An acidic protein surface with exposed hydrophobic patches poses a double problem: a binder has to cover the greasy side chains while giving the nearby carboxylates and backbone groups partners to replace the water they lose. The target here, a small CPxCG-related zinc finger protein from Alphaproteobacteria, presented such a surface.

Target sequence: MADAGKFGSCCDGLKDALAGEDFEPLIAVDEDGVLYMSVGLLDTEKDDEPNMVDHPVFFCPFCGTKLQTPEDVDAKTAHS

The starting design was a minibinder of 75 residues: HNFKKYFRVRKAKKKKTREKLIDLMVALYKKMLEKGGGFKKSTKVIKKEFEKLSNEEILKITMKYEEESFKLANQ

Structure prediction before any mutation:
């Protein structure tokens, strides 16, 4: 599904990261249209695969273009 | 706005997630260095530095970076 079009237009770095498989699922647009990126992993106590910790991407990590604000994320995830 | 309220924790469903995370961090860090105009470290050196770190240590580094990004986005 090509729902990453708006976010993939700022530079080739983000475009390639969203289109490729090398970093999936570490950087992706979710079902609400919010762009998330993994900021790290949390080890579990049972030696299972670690949990991913994600956070919204506000500025493109490749080019620095402002992509989202906390207000944008709140609006997309609110269901009032 | 609270920086920490936006975190999500999800199970890693794919094998080698740590390896993929390190590759992503190397790619991002190298791009930041290129914009800063001057670091001489090669991709191999940067990757070796991340590979020495635990998952917890990597998270602390990236969380600091994301917190600064959040502050800028929230103004």
């Amino acid at each position: 599904m090509a729902d990453a079009g708006k976010f993939g237009s700022c530079c080739d770095g983000l475009k390639d990261a969203l289109a490729g498989e090398d970093f999936e699922p570490l950087i992706a647009v979710d079902e609400d249209g919010v762009l998330y990126m993994s900021v790290g992993l949390l080890d579990t106590e049972k030696d299972d695969e670690p949990n991913m910790v994600d956070h919204p991407v506000f500025f493109c990590p490749f080019c620095g273009t402002k992509l989202q604000t906390p207000e944008d994320v709140d609006a997309k995830t609110a269901h009032s | 706005h609270n920086f920490k309220k936006y975190f999500r924790v999800r199970k890693a469903k794919k094998k080698k997630t740590r390896e993929k995370l390190i590759d992503l961090m190397v790619a991002l860090y190298k791009k930041m260095l290129e914009k800063g105009g001057g670091f001489k470290k090669s991709t191999k050196v940067i990757k070796k530095e991340f590979e020495k770190l635990s998952n917890e240590e990597i998270l602390k580094i990236t969380m600091k970076y994301e917190e600064e990004s959040f502050k800028l986005a929230n103004q």

All structures were computer models, and every effect on binding was predicted from them, not measured. At the start, a short binder strand paired with the backbone of target M52 and D54, while helices 1, 2 and 4 covered the surrounding surface. Each mutant was built on, and compared with, the best design so far, called the parent sequence. Residues belong to the binder unless labelled as the target's.

## Mutant 1: F70Y

F70, in helix 4, rested against target F58 and P70. Adding a hydroxyl left predicted affinity essentially unchanged, and the parent sequence stayed. Tyrosine touched the same residues, suggesting that the ring did the work.

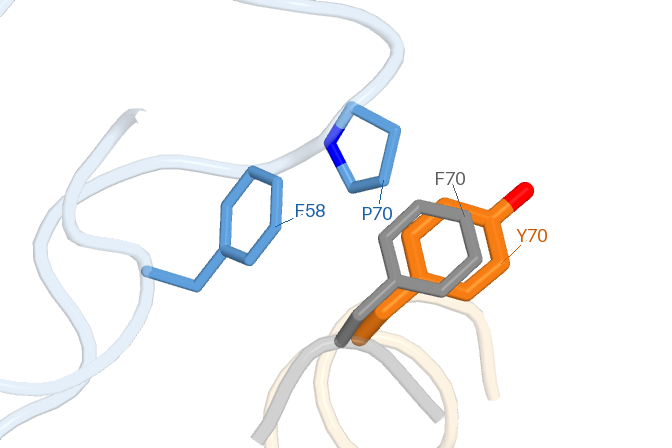
F70Y beside target F58 and P70, with the old side chain gray, the new one orange and target residues blue. In every panel, a dashed line is a polar contact in that particular model; the discussion ignores those that don't recur across predictions.

## Mutant 2: E66V

E66, also in helix 4, lay against target H55 and hydrogen-bonded to it. With valine, predicted affinity increased, and this mutant became the parent sequence. V66 gave up the hydrogen bond but still touched target H55 and now reached target V39. A compact nonpolar side chain probably suited this partly hydrophobic spot better than a carboxylate, which is costly to strip of water.

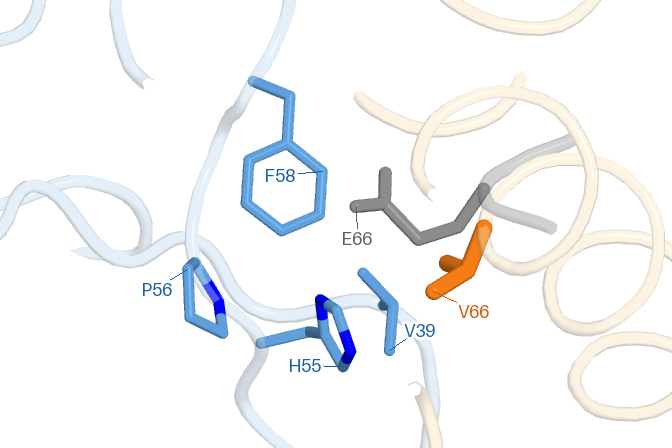
E66V with target V39, H55, P56 and F58.

## Mutant 3: K31R/N55D/V66A

K31 in helix 2 touched target C63. In helix 4, N55 contacted target L41 and hydrogen-bonded to target D43, while V66 met target V39 and H55. Predicted affinity decreased, and the mutations were dropped. R31 gained hydrogen bonds to the backbone of target C60 and P61, but D55 lost target D43 and A66 lost target V39. Those losses, perhaps with repulsion between the aspartates, may have outweighed the gain.

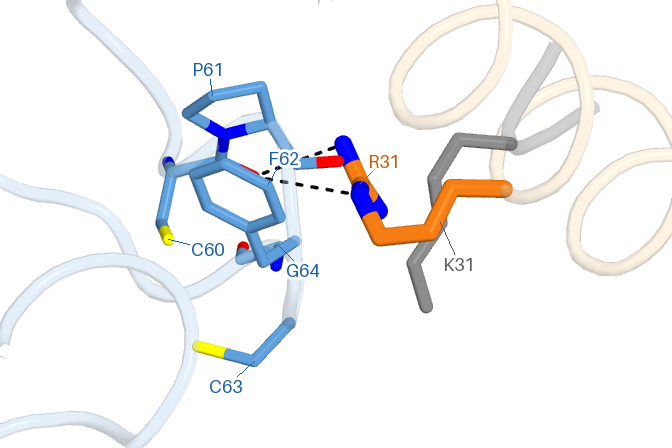
K31R beside the target loop from C60 to G64.

## Mutant 4: F70Y

Tyrosine was tried again, now alongside V66, with F70 still lying on target F58 and P70. No appreciable change in predicted affinity followed, so phenylalanine remained. The ring kept both partners, and the hydroxyl apparently found nothing useful to do.

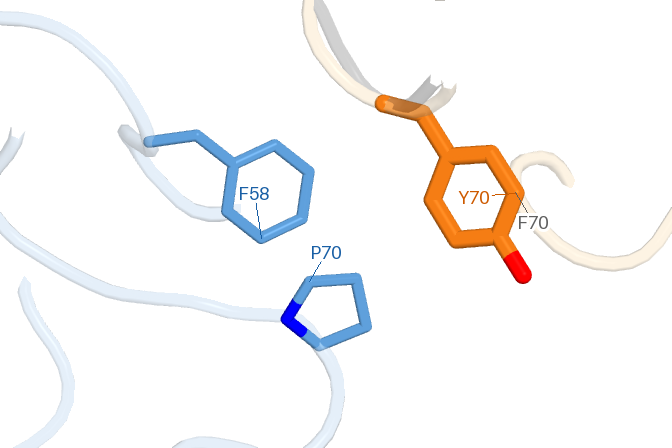
F70Y next to target F58 and P70.

## Mutant 5: Y6F/L24I/N74H

Y6 in helix 1 nestled among target H55, P56, P70, V73 and D74, hydrogen-bonding to the last. L24 in helix 2 touched target M37, and N74 in helix 4 touched target P70. The combination decreased predicted affinity and was discarded. F6 kept its neighbours without the hydrogen bond, I24 added target L26 and I27, and H74 only grazed target P70. Either loss could have mattered, but this mutant did not separate them.

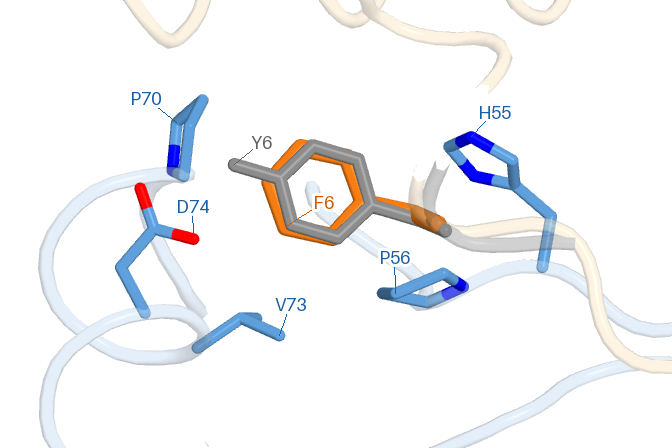
Y6F among target H55, P56, P70, V73 and D74.

## Mutant 6: A27I/S69D/F70Y

A27 in helix 2 scarcely reached target P61. In helix 4, S69 touched target F59, and F70 touched target F58 and P70. Predicted affinity increased, and all three mutations entered the parent sequence.

I27 now leaned on target F62, D69 hydrogen-bonded to the backbone of target F58 and F59, and Y70 kept the old ring contacts. A carboxylate is a good acceptor for exposed backbone NH groups, and isoleucine covers more hydrophobic surface than alanine. Since F70Y alone had been neutral, the gain probably came from one or both of its companions.

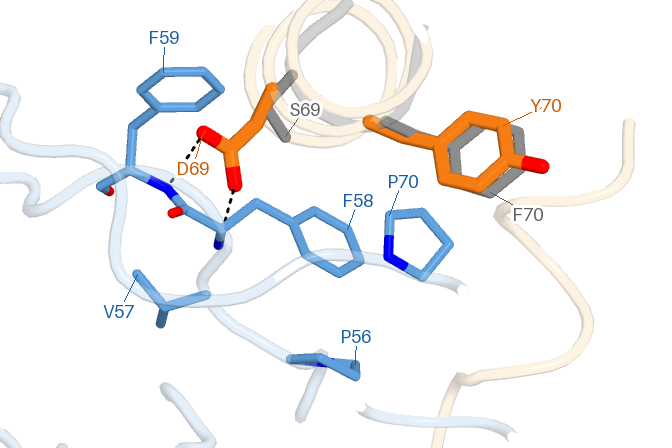
S69D and F70Y with target P56, V57, F58, F59 and P70.

## Mutant 7: E56K

E56 in helix 4 made only glancing contact with target L41. Predicted affinity held steady after the charge reversal, which was not kept. K56 had no lasting partner, so positive charge at this distance seemed to offer little, even against an acidic target.

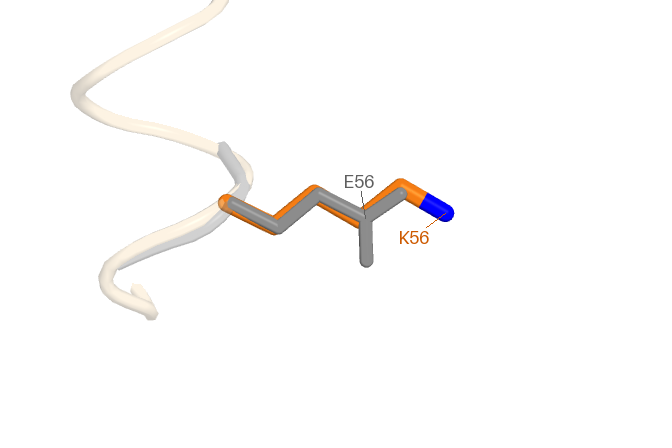
E56K, with no target residue near enough to draw.

## Mutant 8: F7Y/R10F/L21F

F7, just before the strand, touched target V53 and H55, and L21 in helix 2 touched target S38, G40 and L41. R10, on the strand, formed a salt bridge with target D54 and hydrogen bonds to target S38 and the backbone of target P25. This mutant showed decreased predicted affinity and was set aside. Y7 and F21 both added target V39. F10 preserved the backbone pairing with target M52 but lost arginine's polar side-chain interactions, a plausible cause of the decline.

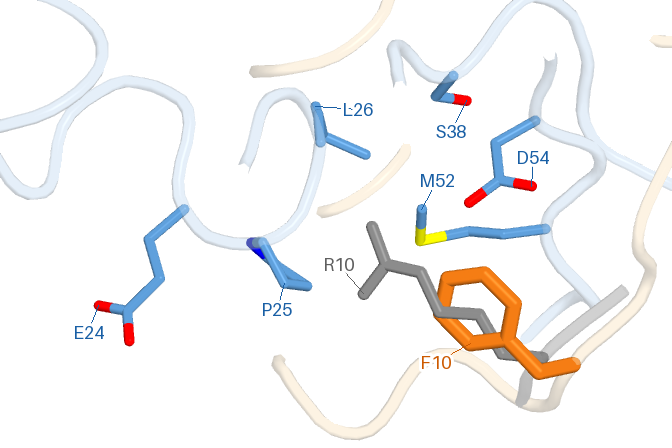
R10F near target P25, S38, M52 and D54.

## Mutant 9: K13N/T17L/M25S

The backbone of loop residue K13 hydrogen-bonded to target E24. In helix 2, T17 also bonded to target E24 and touched target M52, while M25 touched target V39. Predicted affinity stayed about the same, and the parent sequence was retained. L17 kept only target M52, and N13 and S25 had no stable contacts. The lost interactions were perhaps dispensable, or offset by new ones such as L21 against target V39.

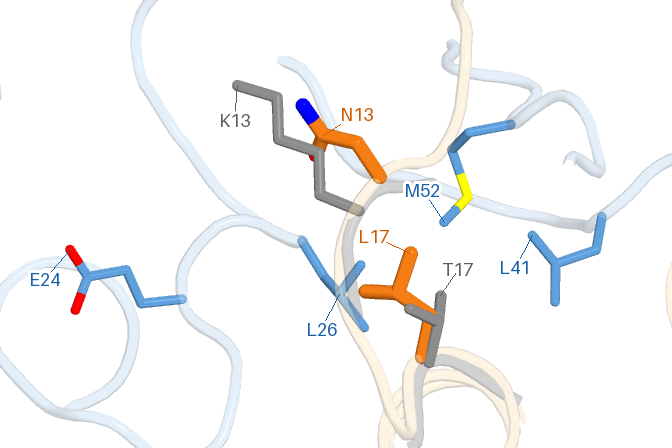
T17L and K13N with target E24, L26, L41 and M52.

## Mutant 10: T43S

T43 sat in helix 3 without any persistent target contact. Removing its methyl group made no real difference to predicted affinity, and the mutation was not adopted. Serine likewise stayed clear of the target.

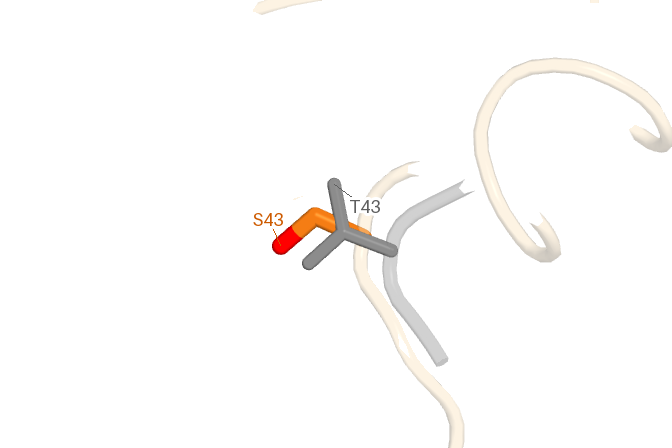
T43S, with no target residue within drawing distance.

## Mutant 11: A12N/L28A/T43S

A12, in the loop after the strand, paired with the backbone of target P50 and touched target P50 and M52. L28 in helix 2 contacted target M37 and P61, while T43 lay off the interface. Together the mutations increased predicted affinity, giving a new parent sequence.

N12 retained only target M52, A28 hardly reached leucine's former partners, and S43 remained remote. Elsewhere, K14, T17 and K20 picked up target P25, L41 and D22, respectively, while other contacts disappeared. The binder may have settled differently, but the contacts did not clearly explain the gain.

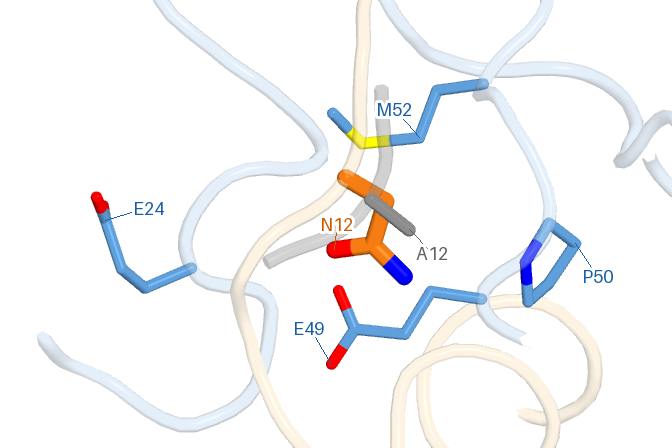
A12N beside target E24, E49, P50 and M52.

## Mutant 12: K5P/R10I/L24T

K5 in helix 1 formed a salt bridge with target D74, R10 engaged target D54 and P25, and L24 lay among target F23, L26 and M37. Predicted affinity decreased sharply, and the parent sequence stood. P5 and I10 lost those salt bridges, while T24 touched target I27 and M37. F3, Y6 and F7 all lost their contacts with target H55. Proline may have distorted helix 1, compounding the loss of arginine.

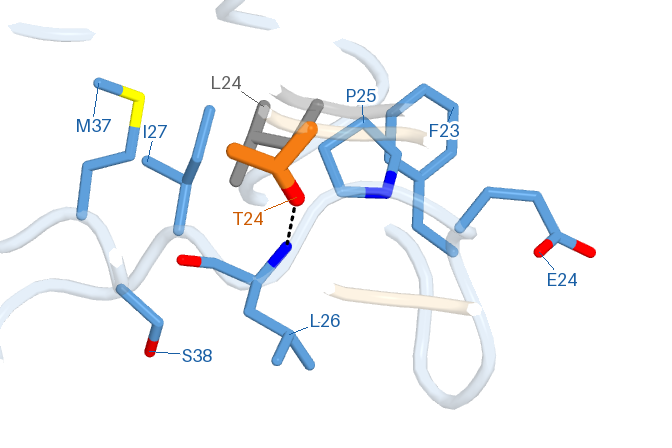
L24T among target F23, L26, I27 and M37.

## Mutant 13: F7L/R10E/L21R

F7 contacted target V53 and H55, R10 paired with the charge of target D54, and L21 covered the target strand from S38 to L41. A large decrease in predicted affinity ruled this mutant out. L7 lost target V53, R21 hydrogen-bonded to target S38, and E10 placed a negative charge beside target D54. Repulsion in place of a salt bridge probably contributed, although F3 and Y6 also let go of target H55.

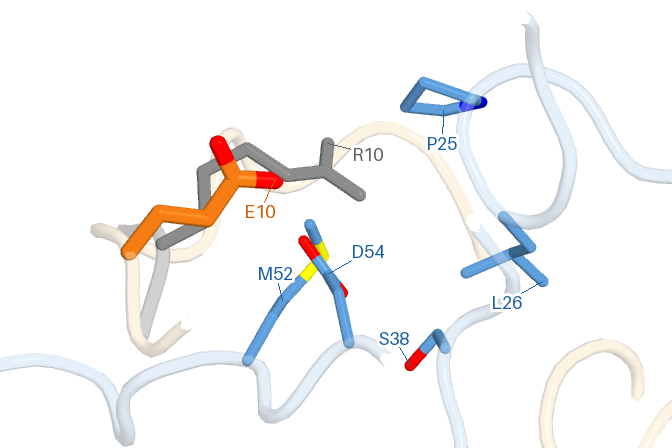
R10E with target P25, L26, S38, M52 and D54.

## Mutant 14: T17S/Y65F/D69S

T17 touched target L41, Y65 in helix 4 touched target M37, and D69 hydrogen-bonded to the backbone of target F58 and F59. Predicted affinity decreased, so none of the mutations was kept. S17 made a backbone hydrogen bond to target E49, F65 had no consistent partner, and S69 merely brushed the target loop. Losing the aspartate's hydrogen bonds was a likely cost, consistent with mutant 6, though neither mutant isolated it.

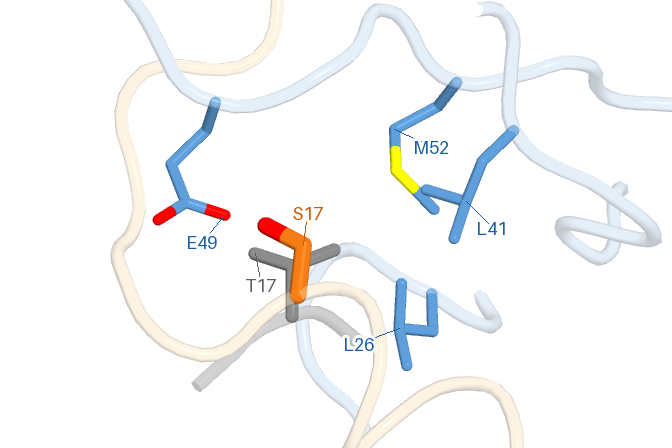
T17S near target L26, L41, E49 and M52.

## Mutant 15: Y6F

Y6, still surrounded by target H55, P56, P70, V73 and D74 and hydrogen-bonded to the last, was now mutated alone. Predicted affinity was practically unaltered, and tyrosine stayed. F6 preserved the packing without the hydrogen bond, so the hydroxyl appeared dispensable. This pointed toward L24I or N74H as the liability in mutant 5, although the parent sequence had since changed.

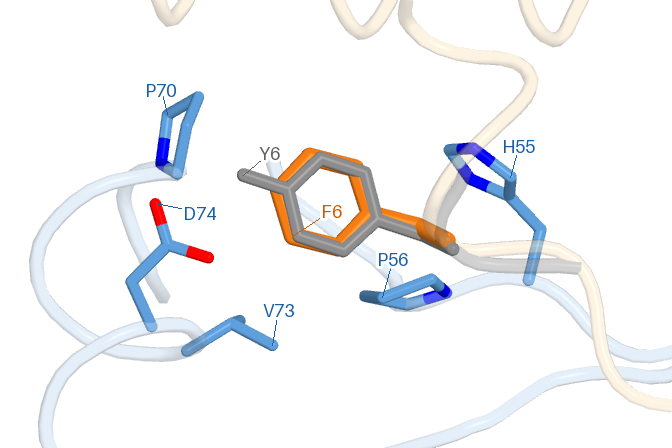
Y6F surrounded by target H55, P56, P70, V73 and D74.

## Mutant 16: N12V/K20E/Y70I

N12 touched target M52, and Y70 rested on target F58 and P70. K20 in helix 2 lay against target D22 and F23 and hydrogen-bonded to the backbone of target E21 and E24. Predicted affinity decreased greatly, and the mutant was rejected.

V12 restored backbone pairing with target P50, but E20 lost lysine's hydrogen bonds and I70 left the ring's partners for target H55, which F3 and Y6 no longer held. Glutamate probably suited the acidic target loop poorly, and isoleucine may have been a poor substitute for a broad ring.

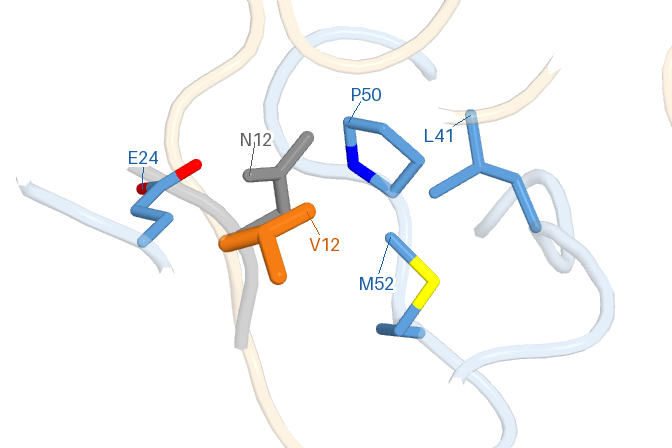
N12V with target E24, L41, P50 and M52.

## Mutant 17: K5R/N12D/N55Q

K5 formed its salt bridge with target D74, N12 touched target M52, and N55 touched target L41 and hydrogen-bonded to target D43. The result was a steep decrease in predicted affinity, leaving the parent sequence in place. R5 kept the salt bridge, D12 paired with the backbone of target P50, and Q55 lost the bond to target D43. F3 and Y6 again parted from target H55. Added negative charge may have hurt, but the local contacts did not readily explain so large an effect.

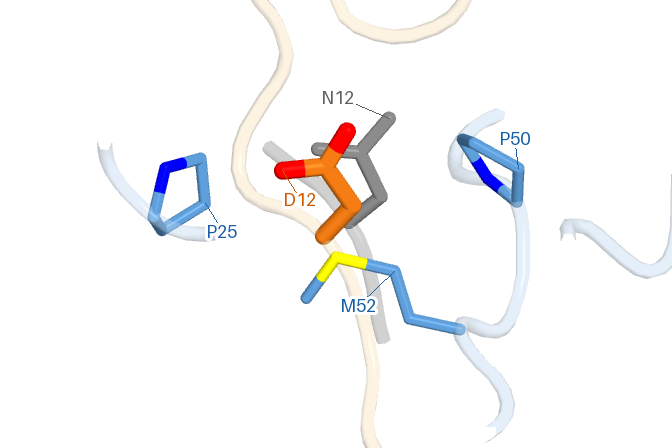
N12D beside target P25, P50 and M52.

## What the predictions favored

The best design was mutant 11, carrying A12N/A27I/L28A/T43S/E66V/S69D/F70Y. Its predicted affinity was far higher than the starting design's, and its interface was modelled with confidence.

Final sequence: HNFKKYFRVRKNKKKKTREKLIDLMVIAYKKMLEKGGGFKKSSKVIKKEFEKLSNEEILKITMKYVEEDYKLANQ

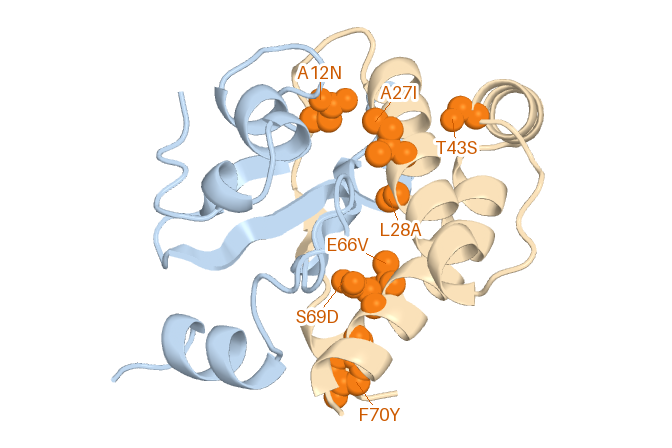
The whole final complex, with the target pale blue, the binder pale orange and side chains that differ from the start as orange spheres.

The predictions favored a binder strand paired with target M52 and D54, with basic side chains placed at specific partners: R8 at target D30, R10 at target D54, K5 at target D74 and K20 along the acidic target loop. Hydrophobic patches were best met by nonpolar residues, including L21, L24 and I27 in helix 2 and L59 and V66 in helix 4. Of the gains, only that of E66V was isolated. Positions 6 and 70 accepted either phenylalanine or tyrosine. Short polar side chains fitted where they could hydrogen-bond, D69 to the backbone of target F58 and F59, and N55 to target D43.

The predictions disfavored mutants that replaced R10, N55 or D69, put an acid at position 10, 12, 20 or 55, introduced proline into helix 1 or removed the ring at position 70, though each warning came from combined mutations. Every large decrease also coincided with F3 and Y6 losing target H55, suggesting that helix 1 should stay seated against that histidine.